# Reading a Minibinder Interface on Flavin Reductase

Our target is flavin reductase from Acinetobacter, and our starting design is an 83-residue minibinder. All structures here are computed, as is every judgment of whether an edit helps, harms or preserves binding.

Target sequence: MSNFQKFKDTMSFSSHGVSLFSIKSQDNHILGTTITSFMSVSTEPNCFLFCLNQKLKVNNHLDVKSLINIHFLNSKQQYIAEIFSNKRDVDAYKDLFILDESNNERLFLKDSIVDIFAQIRSISPIGSHNIYICEVINSDINEYVSYNPLIYYNRKYTSVK

Starting design: QNFDHFNLAELDGAEDVEAAAEAMLEQIFEEMRALKDEFDRLTENASEQETEELDAYYDGLFAQLAALAFSVVDMLDEAERNQ

The binder presents its second and third helices to the target. From helix 2, Phe29 rests against the target's Gln78, Tyr79 and Glu82, Met32 against Glu82 and Ile83, and Lys36 against Asn86, while Arg33 forms a salt bridge with Glu82. From helix 3, Phe62 meets the target's Asn86, and Ala66, Phe70 and Val73 together cover its Tyr79, Ile83, Tyr93 and Leu96.

Each mutant is built on the best design so far and compared with it.

## 1. Phe29Asn + Arg33Lys + Asp55Tyr + Val73Ile

With these four binder edits, predicted affinity falls sharply. No reliable pose emerges, so we have no new contacts to read. Replacing Phe29's broad ring with a small amide plausibly costs packing, but Arg33 and Val73 also touched the target, and blame cannot be assigned.

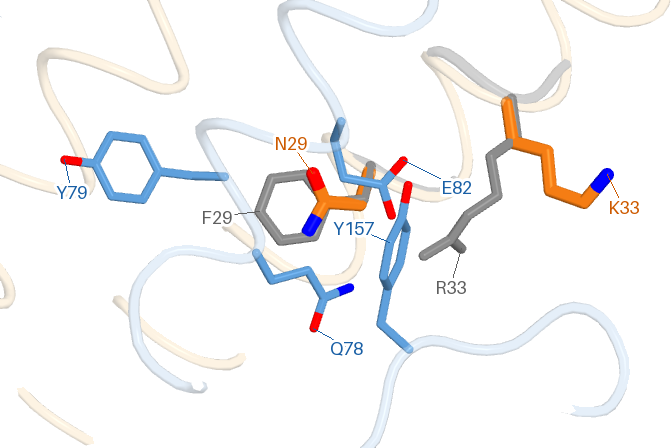
Phe29Asn and Arg33Lys are overlaid on the earlier pose near the target's Gln78, Tyr79, Glu82 and Tyr157, with old side chains gray, new ones orange and target residues blue. Each close-up shows one of several predicted models, with close polar atoms joined by dashes; the text follows the consensus of the predictions, so the two can differ.

## 2. Ala67Ser

This edit brings essentially no change in predicted binding. Neither alanine nor serine at this helix 3 position holds a contact with the target, so the added hydroxyl apparently finds no partner there.

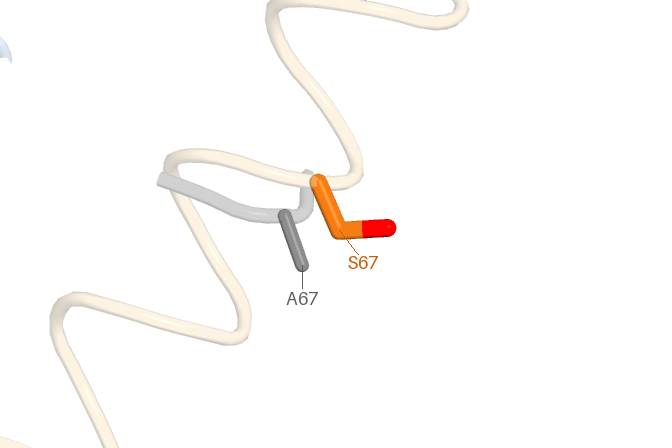
Ala67Ser is shown, with no target residue near enough to draw.

## 3. Phe29Tyr

The Phe29Tyr complex is predicted to be tighter than the best design so far. Tyrosine preserves the ring's packing against the target's Gln78, Tyr79 and Glu82, and adds a hydrogen bond to the backbone of Tyr79. That bond, made possible by a single hydroxyl, is the likely source of the gain. We carry the edit forward.

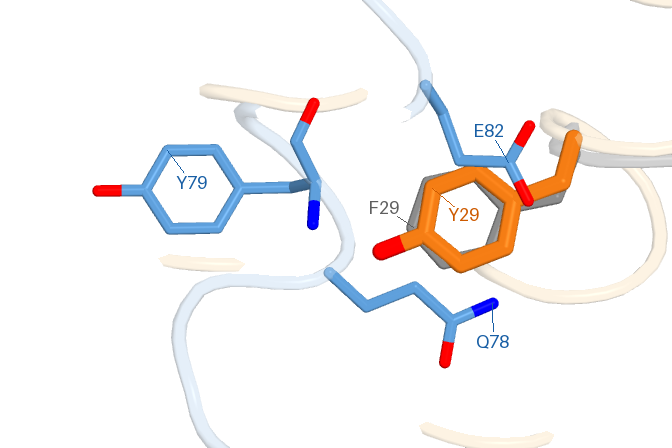
Phe29Tyr is shown with the target's Gln78, Tyr79 and Glu82.

## 4. Phe62His + Ala63Asp

This pair on helix 3 probably binds more tightly, according to the prediction. Phe62 only leaned on the target's Asn86; histidine also contacts Ile83 and Lys87 and hydrogen-bonds to the Ile83 backbone. Ala63 grazed the target's Tyr93; aspartate hydrogen-bonds to it and forms a salt bridge with Lys87, as the binder's Asp59 now does too.

Polar side chains seem to suit this positively charged loop, though we cannot divide the credit. Both edits are kept.

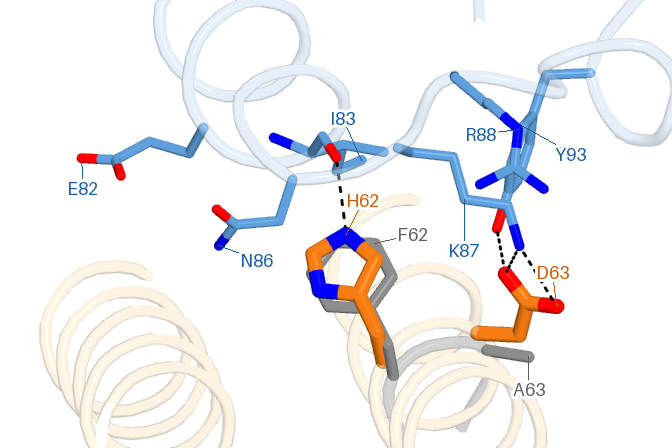
Phe62His and Ala63Asp are shown with the target's Glu82, Ile83, Asn86, Lys87, Arg88 and Tyr93.

## 5. Val72Ala

The Val72Ala mutant's computed affinity stays about level. Although it neighbors the binder's interface residue Val73, position 72 has no lasting target contact in either form. Adjacent side chains on a helix point in different directions.

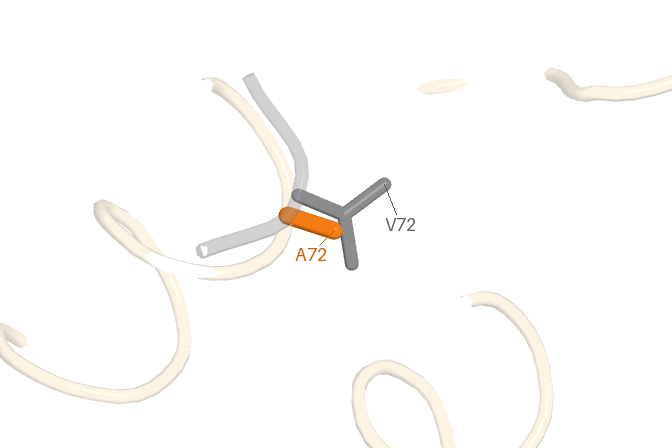
Val72Ala is shown, with no target residue within drawing range.

## 6. Ala69Met

With Ala69Met, predicted affinity drops steeply. Alanine only brushed the target's Ile83, whereas methionine presses against Tyr79 and Ile83. Meanwhile, the binder's Met32 loses contact with Glu82, and its Ala66 with Ile83. The longer side chain may crowd the interface, gaining contacts at its neighbors' expense.

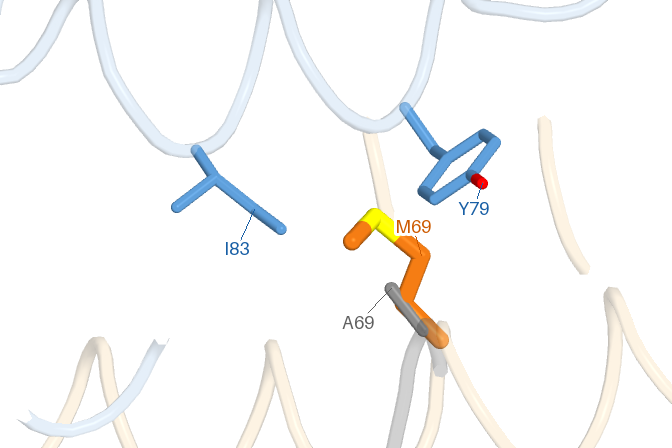
Ala69Met is shown with the target's Tyr79 and Ile83.

## 7. Ile28Leu + Lys36Arg + Ala56Asp + Met75Gln

These edits leave predicted binding about where it was. Binder positions 28, 56 and 75 make no consistent target contact before or after. Arg36 lies against the target's Ser85 where lysine lay against Asn86, and the binder's Asp55 gains a salt bridge with Lys57. The reshuffling offers no clear advantage and is not kept.

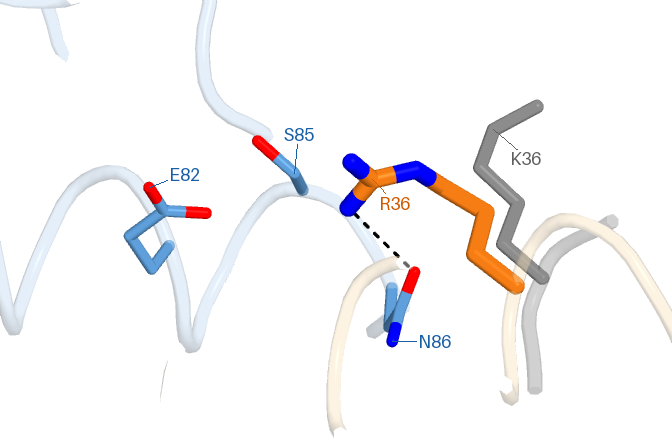
Lys36Arg is shown with the target's Glu82, Ser85 and Asn86.

## 8. Val73Leu

The Val73Leu complex is predicted to bind less tightly. Like valine, leucine contacts the target's Tyr79. However, the binder's Tyr29 loses its hydrogen bond to that residue and Phe70 loses Leu96, while Met32 gains a backbone hydrogen bond to Asn86. The extra length probably nudges the helices out of their better fit.

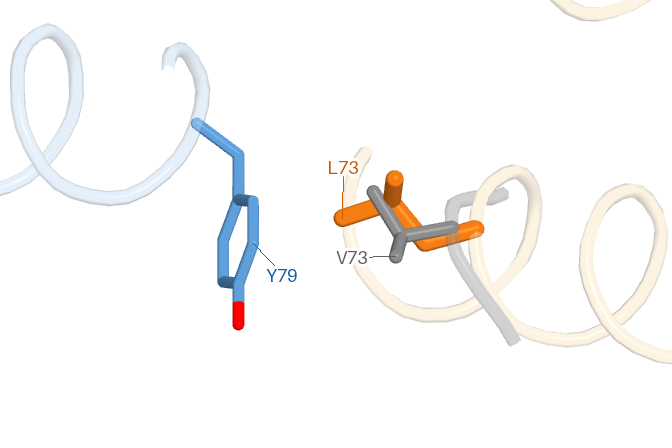
Val73Leu is shown with the target's Tyr79.

## 9. Tyr29Thr + Asp55Gln + Asp63Thr + Ala69Val

This combination is predicted to be much looser. Of the target residues Tyr29 touched, threonine reaches only Glu82, and the backbone hydrogen bond disappears. Gln55 gives up aspartate's salt bridge with the target's Arg88. Thr63 exchanges the Lys87 salt bridge and Tyr93 hydrogen bond for a hydrogen bond to Lys87, and the binder's Asp59 loses its bridge too. Val69 adds bulk against the target's Tyr79 and Ile83. Lost ring packing, lost charges and crowding could all contribute.

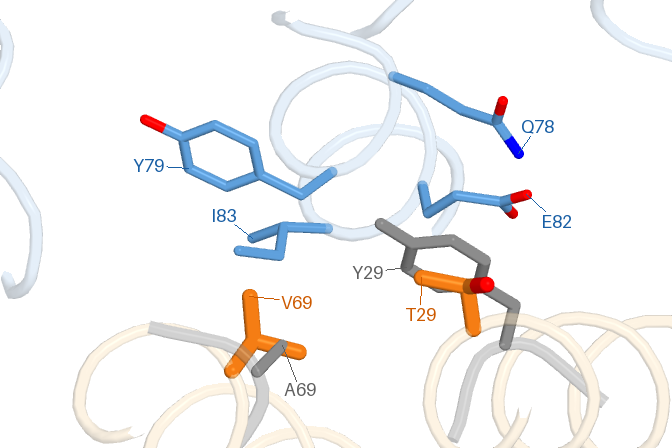
Tyr29Thr and Ala69Val are shown with the target's Gln78, Tyr79, Glu82 and Ile83.

## 10. Ala34Glu + Asn45Gly + Asp55Glu + Phe70Ile

This mutant's computed affinity rises above the best design so far. Binder positions 34, in helix 2, and 45, in a loop, stay clear of the target. Glu55 preserves the salt bridge with the target's Arg88. Ile70 retains hydrophobic contact with Tyr79, Ile83 and Tyr93 but no longer reaches Leu96, and the binder's Asp59 loses its bridge to Lys87.

These contacts do not explain the gain, and no edit is isolated. All four go forward.

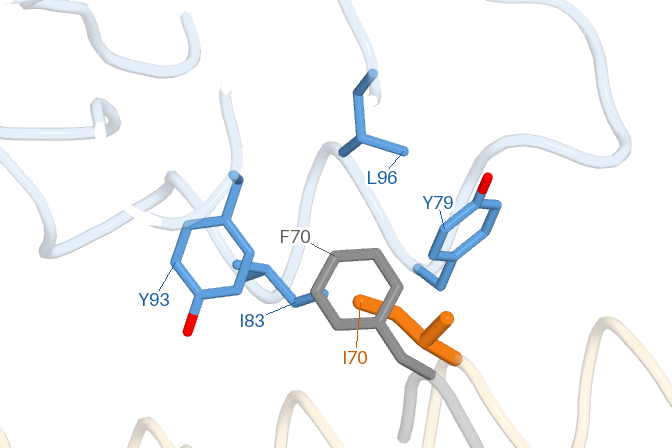
Phe70Ile is shown with the target's Tyr79, Ile83, Tyr93 and Leu96.

## 11. Arg33Leu + Lys36Phe + Asp59Phe + Asp63Asn

Here predicted affinity decreases greatly. Leu33 cannot replace arginine's salt bridge with the target's Glu82. Asn63 still hydrogen-bonds to Tyr93 but lacks the charge to pair with Lys87, and the binder's His62 loses its backbone hydrogen bond. Phe36 and Phe59 lie against the target's Asn86 and Lys87, respectively, but such greasy contacts seem poor compensation on a polar surface.

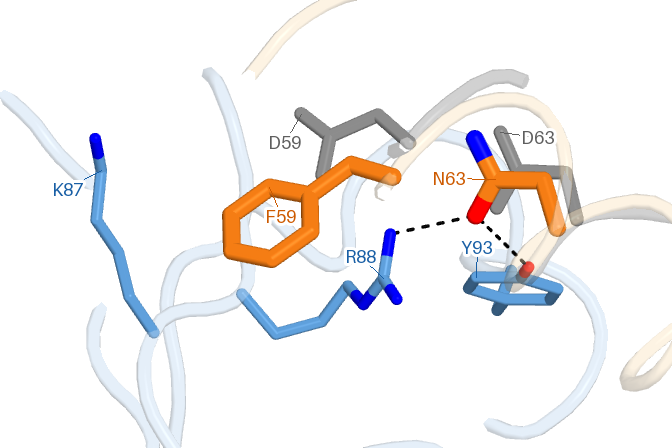
Asp63Asn and Asp59Phe are shown with the target's Lys87, Arg88 and Tyr93.

## 12. Glu18Pro + Met32Leu

The predicted outcome is no appreciable change. Binder position 18 stays off the interface, and Leu32 only skims the target's Glu82, where methionine made fuller contact. That contact appears to matter little here. Neither edit is kept.

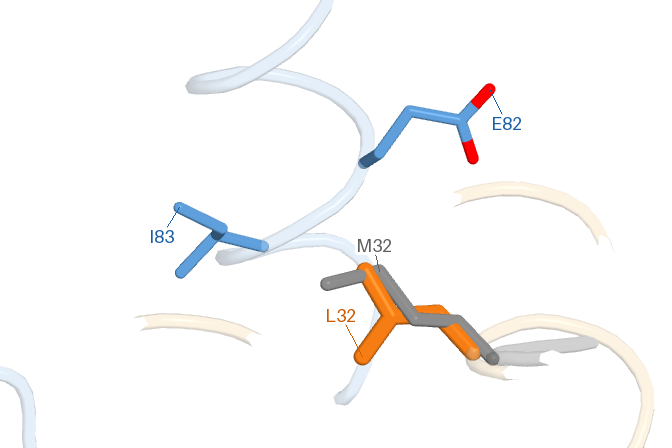
Met32Leu is shown with the target's Glu82 and Ile83.

## 13. Met32Leu + Ala69Met

This complex is expected to bind less tightly than the best design so far. Leu32 again skims the target's Glu82. Met69 meets Tyr79, Glu82 and Ile83, where alanine now has no regular contact, and the binder's Arg33 loses its salt bridge. Since Met32Leu was tolerated in mutant 12, suspicion falls on Met69.

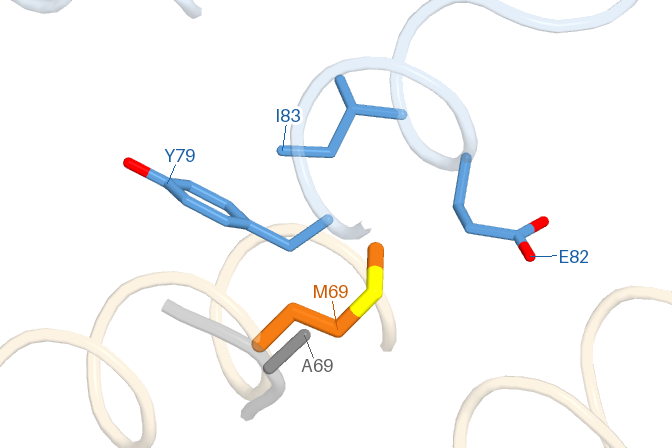
Ala69Met is shown with the target's Tyr79, Glu82 and Ile83.

## 14. Ala69Met

On its own, Ala69Met is again predicted to be looser, though less drastically than in mutant 6. It touches the same target residues as in mutant 13, but the binder's Arg33 keeps its bridge. Methionine alone therefore suffices for a decline. Crowding remains plausible, although no lost contact demonstrates it this time.

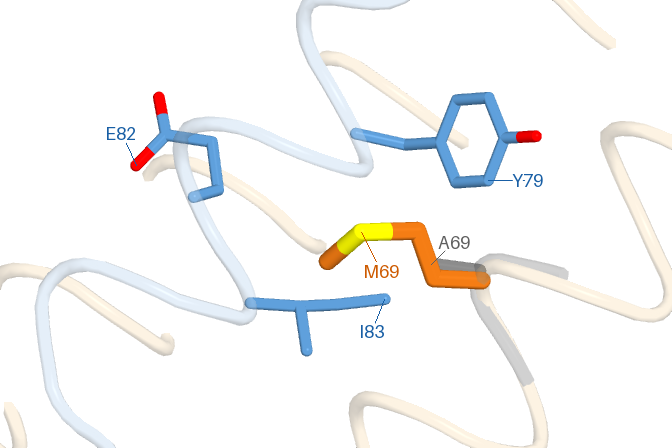
Ala69Met is drawn beside the target's Tyr79, Glu82 and Ile83.

## 15. Glu26Trp + Tyr29Met + Met32Leu + Glu80Gly

This mutant's computed affinity sinks far below the best design so far. Trp26, like glutamate, only grazes the target's Gln78, and Leu32 maintains contact with Glu82. Met29 covers the same residues as tyrosine but lacks its hydrogen bond. Gly80 removes a salt bridge with the target's Lys76, and the binder's Ile70 slips off Tyr79. The missing polar links are reasonable suspects, though untested separately here.

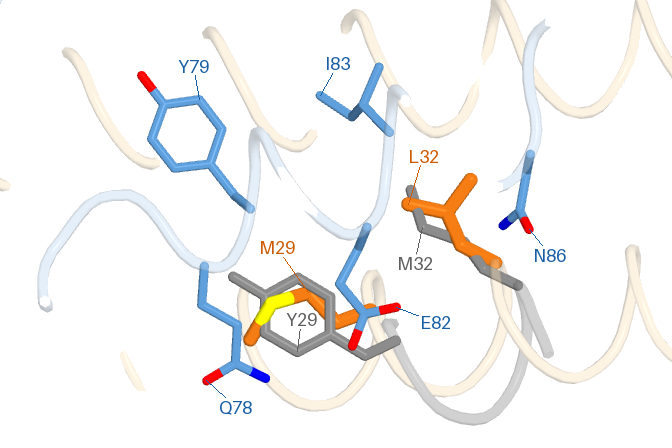
Tyr29Met and Met32Leu are shown with the target's Gln78, Tyr79, Glu82, Ile83 and Asn86.

## What this target wants from a binder

The best design overall is mutant 10, carrying Phe29Tyr + Ala34Glu + Asn45Gly + Asp55Glu + Phe62His + Ala63Asp + Phe70Ile. Its interface is modelled with confidence, and it is predicted to bind far better than the start.

Final design: QNFDHFNLAELDGAEDVEAAAEAMLEQIYEEMRELKDEFDRLTEGASEQETEELEAYYDGLHDQLAALAISVVDMLDEAERNQ

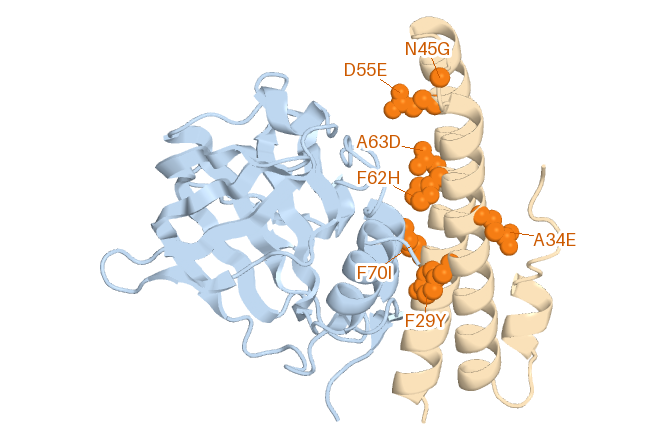
The whole final complex shows the target in pale blue and the binder in pale orange, with side chains that differ from the start as orange spheres.

The predictions favor a compact hydrophobic center, with the binder's Ala66, Ile70 and Val73 covering the target's Tyr79, Ile83 and Tyr93. Beside it, they favor rings that also hydrogen-bond to the target's backbone: Tyr29 to Tyr79, the best-isolated gain, and His62 to Ile83.

Around this center, they favor complementary charges: binder Arg33 facing the target's Glu82, and acidic side chains at 55, 63 and 80 facing Arg88, Lys87 and Lys76. This evidence comes from combined edits, so each pair's worth is uncertain. Binder positions 32 and 36 appear to tolerate similar side chains.

The predictions argue against enlarging Ala69, lengthening Val73 to leucine, removing the ring at 29, or trading salt bridges for neutral contacts.